# Design review: a minibinder against a bacterial DUF3788 family protein

The starting design was a 90-residue helical minibinder directed at a bacterial DUF3788 family protein, whose sequence here may represent a single domain.

Target sequence: MMQLLELRLMPYTACMDTEKAIQLLRDEKVFPSEDVLVGAAGTYYGVYREYVDLLLDRGISVDWRYYKDGRAWLGKAVKGTRTVCWLSLWEGFFRVSFYIAMRLRGEFGKLAINEELLDRAMRQPPVGKLLPIVVEVTGRQQAADLMEIVAFKLNFK

Starting binder: NEELEKKIKERQEIVEKWKKRLEEAKKKFDEKVKAGELTPEKEKEISEMLSAIEKMLAQAEAELKNGGVGPDLIQIKQAMDSGFDESGLN

The predicted pose of the binder on its target:
Amino acid sequence: MMQLLELRLMPYTACMDTEKAIQLLRDEKVFPSEDVLVGAAGTYYGVYREYVDLLLDRGISVDWRYYKDGRAWLGKAVKGTRTVCWLSLWEGFFRVSFYIAMRLRGEFGKLAINEELLDRAMRQPPVGKLLPIVVEVTGRQQAADLMEIVAFKLNFK
Amino acid sequence: NEELEKKIKERQEIVEKWKKRLEEAKKKFDEKVKAGELTPEKEKEISEMLSAIEKMLAQAEAELKNGGVGPDLIQIKQAMDSGFDESGLN
Repeated sequence: MMQLLELRLMPYTACMDTEKAIQLLRDEKVFPSEDVLVGAAGTYYGVYREYVDLLLDRGISVDWRYYKDGRAWLGKAVKGTRTVCWLSLWEGFFRVSFYIAMRLRGEFGKLAINEELLDRAMRQPPVGKLLPIVVEVTGRQQAADLMEIVAFKLNFK
Repeated sequence: NEELEKKIKERQEIVEKWKKRLEEAKKKFDEKVKAGELTPEKEKEISEMLSAIEKMLAQAEAELKNGGVGPDLIQIKQAMDSGFDESGLN
């Protein structure tokens, strides 16, 4: 089992900016049960499971819902009534999306996380005066960054 | 064709649903303002968020009326979920 430190040495952007990314979990009639998630995620299921378990340790649960607009199941991660992040499964990676208030952009930029992720986040156009933070995860190197973002989201409003 | 028209109609129904949600959030915002629950800075921040979401929904509605497929409504929903939770408007 690779250590999180060793995963930090892998290229962070290996899976980013793919123009032909294919989203999974697109059948409304097939709820993403554990067996479905194992089959869809394939080689990255272990990292996905670890992330969800780390969320649970912090009182954050994932609720999978089908979204007709995108014709896919998405995982909504919540702590009580707070929306923390959104998960989606793709061929080769899973994607995690956060939304933070634009007034917190400067504080977000101070996080000790991958510099390419920060740079991309700082270039994102706002959505409803919120800054979208998108992380595409293929290995545990991105998991440490994810948990930093989760902590930021929980500590700031 | 028929498939495109069905997709446009489904998205128009989604936009209408989000517009109703936005109107409910505006009512809660007005109640908080009247009750004196917000600092001037927070009032401005929430007002600007609501206005920005309203503009996005209006643009989506216009694109769909012109026969376009429209924008990614998932992002608008995600922004509403996150922004309204943090503002106490859900």

Nothing was measured experimentally, so all structures and binding effects are computational predictions. Target residues are labelled as such, and all others belong to the binder.

Helix 3 supplied most of the interface. At its start, L73 and I74 lay against target D69. In its middle, Q78, D81 and S82 covered the aromatic patch of target W86 and Y99. At its end, D85 hydrogen-bonded to target T83, and E86 paired with target R82 and K153. Helix 1 added salt bridges to target D69 and R71, while helix 2 ran past target R103 and the target's V127–K129 loop. Each round modified the parent sequence, meaning the best design up to that point.

## The entry to helix 3

Round 1 tested P71F, at a loop proline with no stable target contact. The model predicted impaired binding. The phenylalanine found no partner either, and I74 lost its packing on target L74. Proline may help position the start of helix 3.

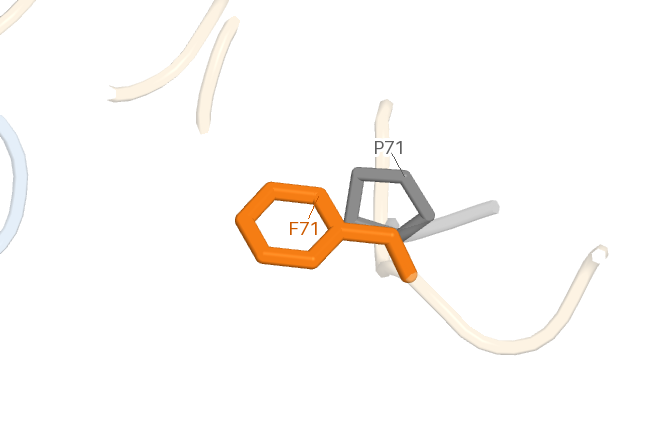
P71F is shown with the old side chain gray and the new one orange; target residues, blue in other close-ups, are too distant to appear. In every panel, a dashed line is a polar contact in that particular model; some don't hold up in repeat predictions, and the text doesn't count them.

Round 2 made the change L73H, where leucine packed against target D69 and hydrogen-bonded to it through the backbone. The variant underperformed the parent sequence in the predictions. Histidine kept neither contact, and the salt bridge from R11 to target D69 also disappeared, suggesting that leucine helped seat this target loop.

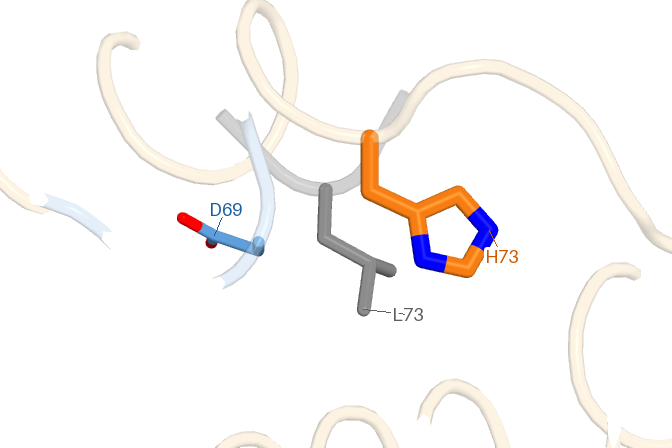
L73H is shown beside target D69.

Round 3 combined I53H and L73N, replacing an isoleucine that grazed target G128 and the same leucine on target D69. Introducing the pair sharply lowered predicted affinity. H53 remained marginal, N73 only brushed target D69, and R11 again lost its salt bridge. This echoed round 2, although I53H may have added its own cost.

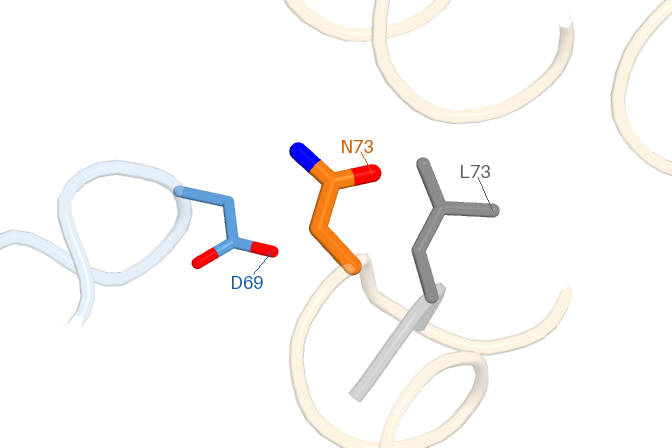
L73N is shown near target D69, with the old binder overlaid on the new pose.

## The aromatic patch

Round 4 paired W18Y with Q78M. W18 had no persistent target contact, while Q78 lay on target W86 and Y99 and hydrogen-bonded to the latter. Modelled binding improved, and both changes entered the parent sequence. M78 kept the packing without the hydrogen bond, and Y18 made no stable contact. A flexible, nonpolar methionine plausibly suits aromatic rings better than an amide does, but neither change was tested alone.

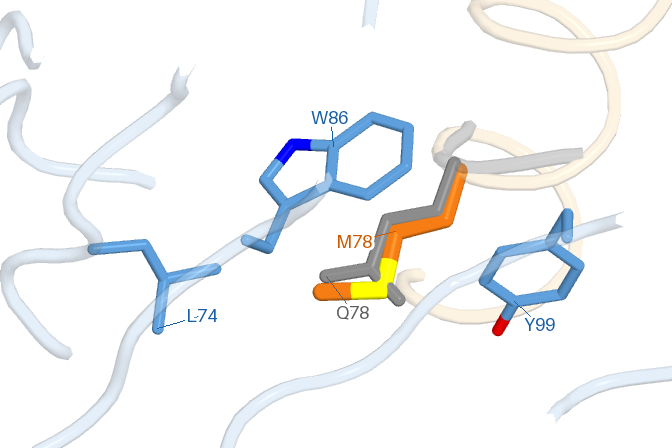
Q78M is shown with target L74, W86 and Y99.

Round 5 tried S82E, at a serine now resting on target W86. The variant was predicted to fall far below the parent sequence. Glutamate reached target T83 and Y99 and formed a salt bridge with target K153, but A79 and D81 lost packing. The larger side chain may have disturbed the seating of the helix.

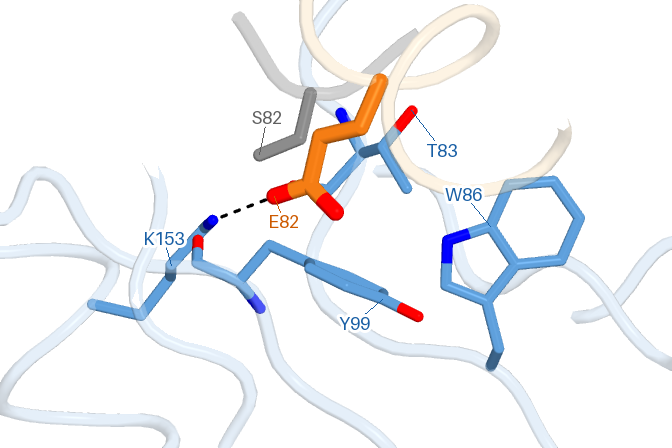
S82E is shown among target T83, W86, Y99 and K153.

Round 6 introduced Q75Y and S82F, at residues touching target V127 and W86, respectively. Computed affinity dropped steeply. The binder could not be placed reliably, so contacts offered no explanation.

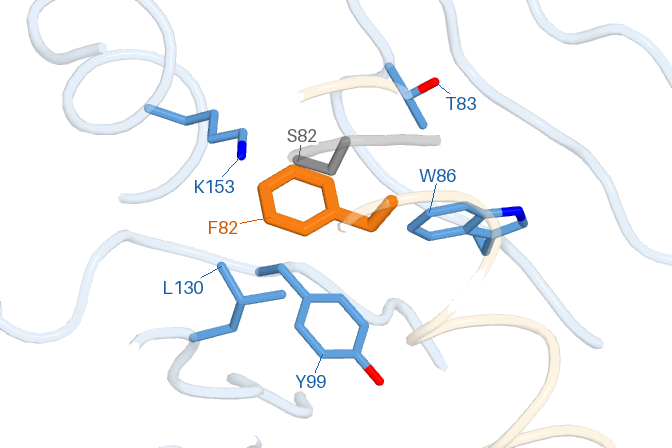
S82F is shown with target T83, W86, Y99, L130 and K153.

Round 7 combined M78L and D81M. M78 covered the aromatic patch, while D81 touched target W86 and formed a salt bridge with target K76. Predicted binding was essentially unaltered, and the parent sequence stayed. L78 kept the patch and added target L74, whereas M81 retained only target W86. Either that salt bridge was dispensable or gains elsewhere offset its loss.

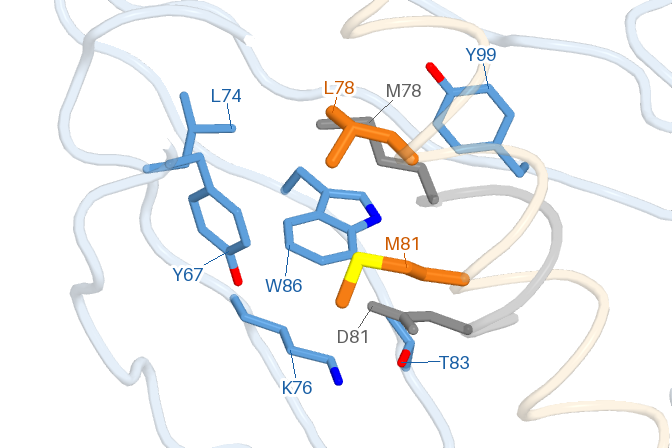
M78L and D81M are shown with target residues including L74, K76, W86 and Y99.

## The charged flanks of the patch

Round 8 tested E86Y, at the glutamate paired with target R82 and K153. It roughly matched the parent sequence in the model and was not kept. Tyrosine lay instead against target I100, A101, L104 and K157, apparently trading the salt bridges for packing of similar value.

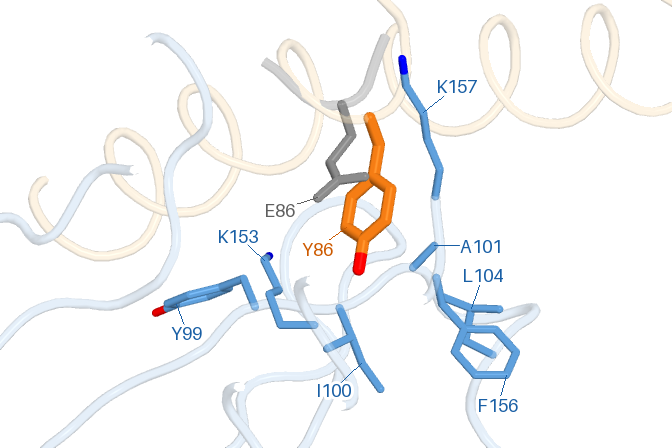
E86Y is shown with target residues including I100, A101, L104, K153 and K157.

Round 9 made the change K77R, where lysine leaned on target Y67. Introducing arginine raised predicted affinity, and it was carried forward. R77 kept that packing and gained a salt bridge to target D69, which Y18 now also touched. The broad guanidinium group probably suits a site offering both an aromatic ring and a carboxylate.

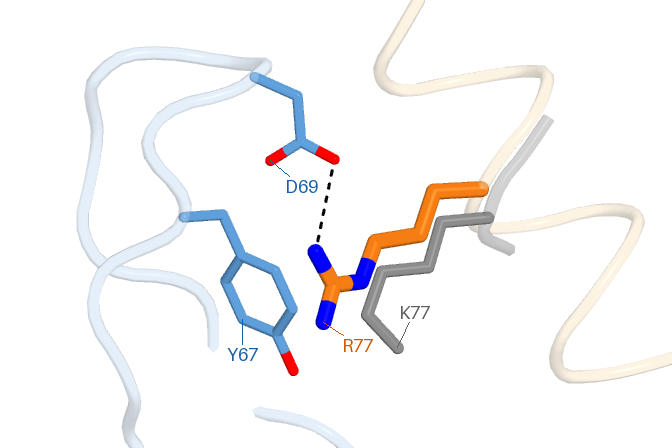
K77R is shown with target Y67 and D69.

## Along the binding face of helix 3

Round 10 tried S82L. In the current parent sequence, the serine touched target W86 and hydrogen-bonded to target K153 and the backbone of target Y99. The model predicted severely impaired binding. Leucine met target Y99 and L130 without those hydrogen bonds, and E45 lost its hold on target R103. With both a charged and a nonpolar replacement faring badly, size seemed the common problem.

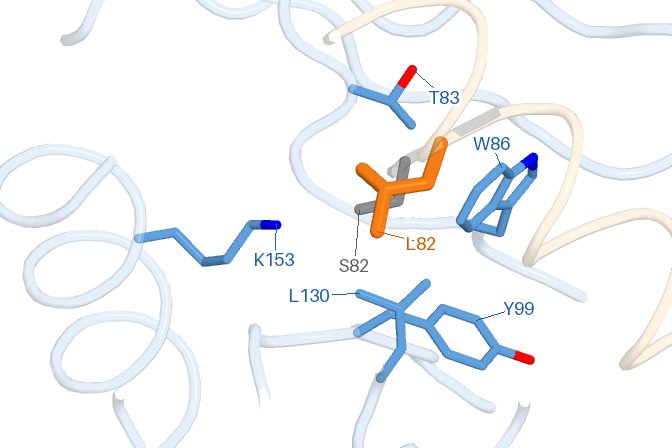
S82L is shown among target T83, W86, Y99, L130 and K153.

Round 11 paired I74Y with Q75R. I74 nestled among target Y67, D69, G70 and L74, while Q75 only skimmed target Y12, T13, Y99 and V127. The pair was computed to underperform the parent sequence. R75 packed against target V127 and hydrogen-bonded to the backbone of target P125, but Y74 kept only target D69. Tyrosine may have fitted the isoleucine's niche poorly, though the two effects were not separated.

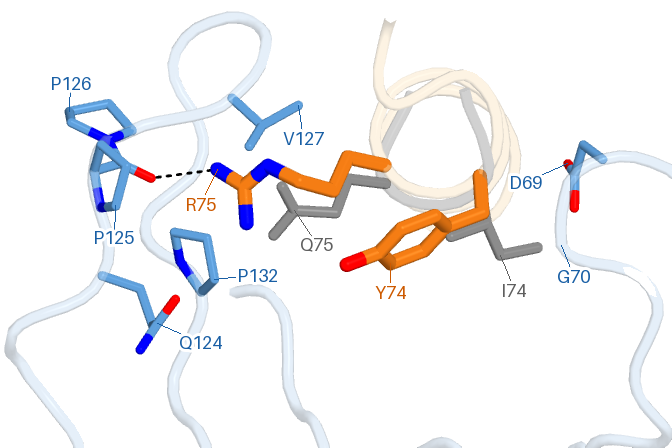
I74Y and Q75R are shown with target residues including D69, G70, P125 and V127.

Round 12 combined D81M and S82F, replacing the aspartate paired with target K76 and the serine bonded to target Y99 and K153. Together they greatly lowered expected affinity. No dependable binding geometry emerged. Since D81M had been tolerated alongside M78L, the bulky phenylalanine was the likelier cause.

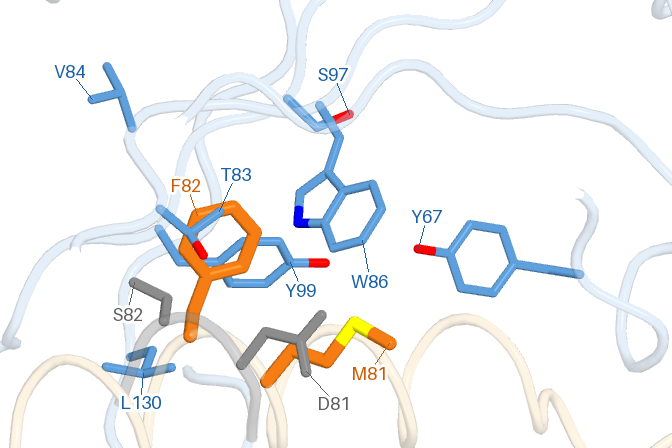
D81M and S82F are shown with target residues including Y67, T83, W86 and Y99.

Round 13 introduced Q75F, at the lightly engaged glutamine, and E86Q, at the acid bridging target R82 and K153. Modelled binding weakened. F75 reached target Y12, T13 and M16, while Q86 touched target K157 and made neither salt bridge. A79 and S82 also lost packing on the aromatic patch. The missing charge, a shifted helix or both could have been responsible.

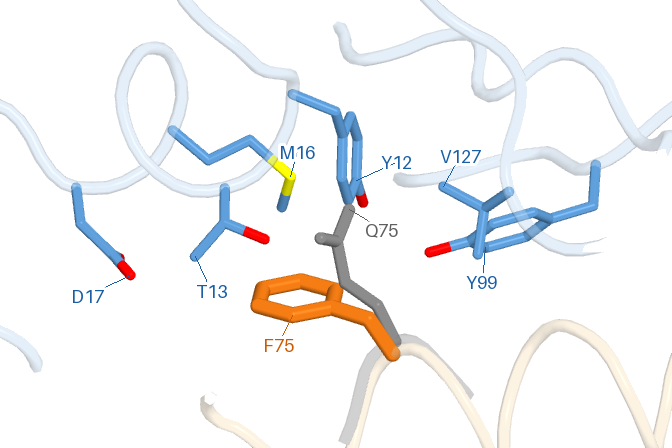
Q75F is shown with target residues including Y12, T13 and M16.

Round 14 tested R77L with D85K. R77 engaged target Y67 and D69, and D85 hydrogen-bonded to the side chain and backbone of target T83. The variant trailed the parent sequence in the predictions. L77 kept the packing but not the salt bridge, and K85 gave up the hydrogen bonds and sat near target K76. Lost polar contacts and repulsion between the lysines were both plausible costs.

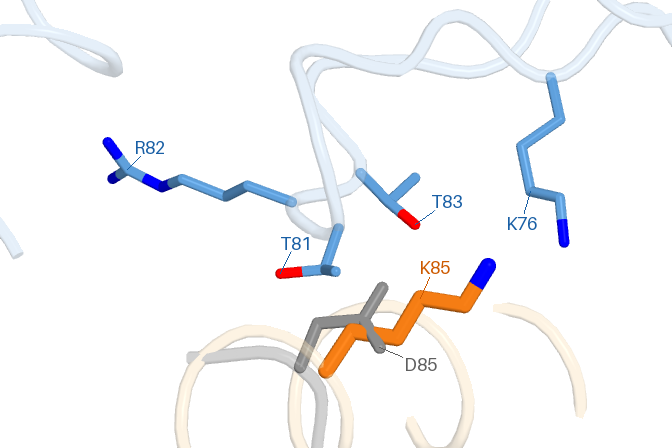
D85K is shown with target K76, T81, R82 and T83.

## Helix 2 and the neighbouring face of helix 3

Round 15 made the change E48G, where glutamate lay against target K129. Predicted affinity stayed about level, and the change was not adopted. Glycine scarcely reached the lysine, suggesting that this peripheral contact contributed little.

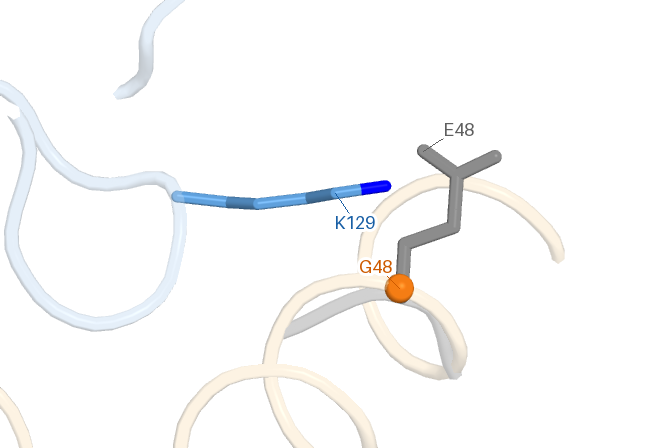
E48G is shown beside target K129.

Round 16 combined M56V, at the methionine on target V127, with S82Q, at the serine between target W86, Y99 and K153. The model predicted much poorer binding. V56 had no stable target contact, while Q82 packed against target W86, Y99 and L130 without serine's hydrogen bonds. The result fitted a size limit at position 82, although the shorter valine may have contributed.

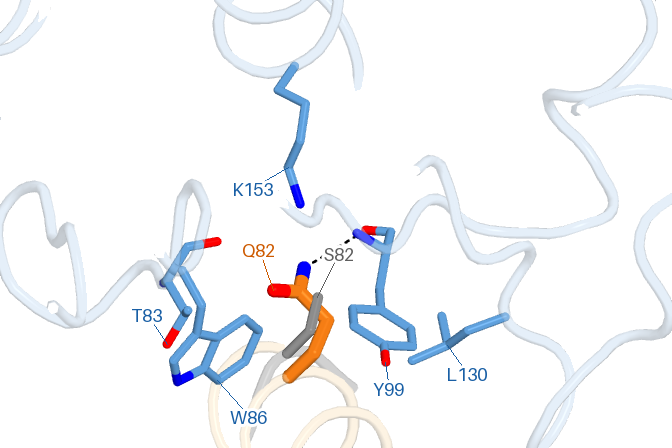
S82Q is shown among target T83, W86, Y99, L130 and K153.

Round 17 tried M78I, at the methionine on target W86 and Y99. Its computed standing was far below that of the parent sequence. Isoleucine touched the same rings, but A79, D81 and S82 each lost packing. Because leucine had been tolerated in round 7, branching close to the backbone was a likelier problem than hydrophobicity.

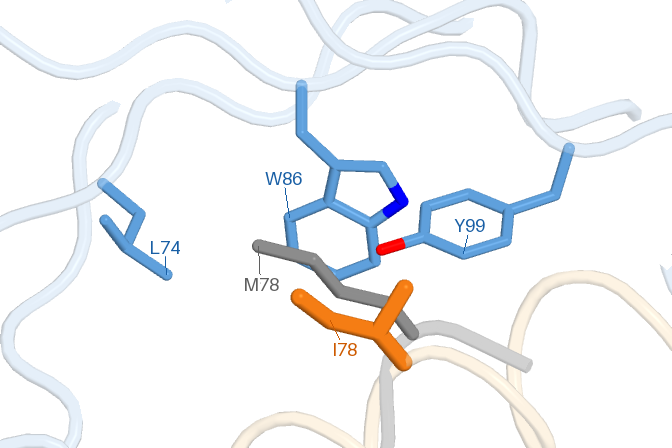
M78I is shown with target L74, W86 and Y99.

Round 18 paired M56L with E86D, at the methionine on target V127 and the glutamate bridging target R82 and K153. Introducing them raised predicted affinity, and both were kept. Each new residue retained its partners, while I14, M49 and D85 gained packing on target K68, L130 and R82, respectively. The shorter side chains may have let the binder settle closer, but neither can be credited alone.

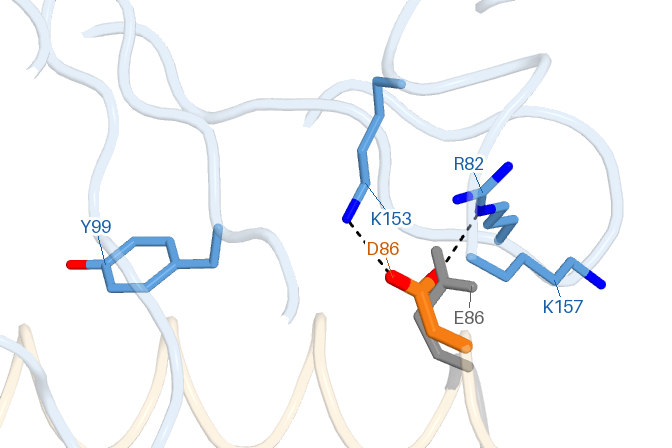
E86D is shown with target R82, Y99, K153 and K157.

## The interface as a whole

The best design came from round 18 and carried W18Y, M56L, K77R, Q78M and E86D. It was predicted to bind far better than the starting design, with a confidently modelled interface.

Final binder: NEELEKKIKERQEIVEKYKKRLEEAKKKFDEKVKAGELTPEKEKEISEMLSAIEKLLAQAEAELKNGGVGPDLIQIRMAMDSGFDDSGLN

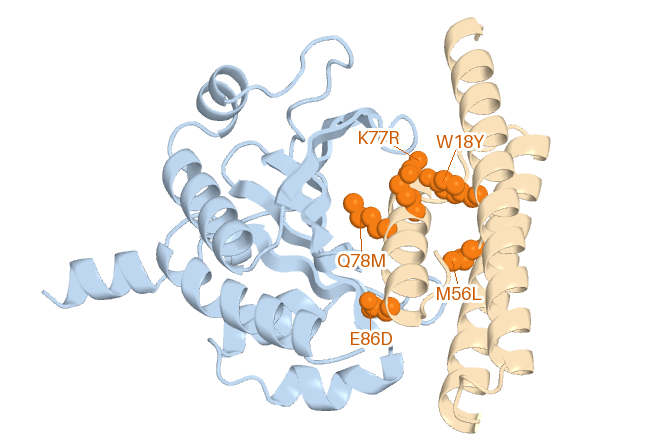
The final complex is shown with the target pale blue, the binder pale orange and the side chains that differ from the start as orange spheres.

The predictions favored a helix seated closely across target W86 and Y99, with methionine at binder position 78 and serine at 82. Leucine at 78 was tolerated in a paired change, but isoleucine was very costly. Every variant with a larger residue at 82 fared far worse, whether that residue was charged, polar, aliphatic or aromatic.

Around target D69, they favored keeping P71, L73 and I74 and placing arginine at 77, the only change shown to help on its own. Y18 also hydrogen-bonded to target D69 in the final model. At the other end, the preferred design offered acids at 85 and 86 to target T83, R82 and K153, although tyrosine was an even trade at 86. On helix 2, it placed leucine at 56 against target V127, while the side chain at 48 appeared expendable.

Besides bulk at 82 and isoleucine at 78, the predictions argued against polar replacements at 73. On the weaker evidence of paired changes, they also disfavored tyrosine at 74, large residues at 75 and a positive charge at 85. New contacts alone were a poor guide to predicted binding, especially when neighbouring residues lost theirs.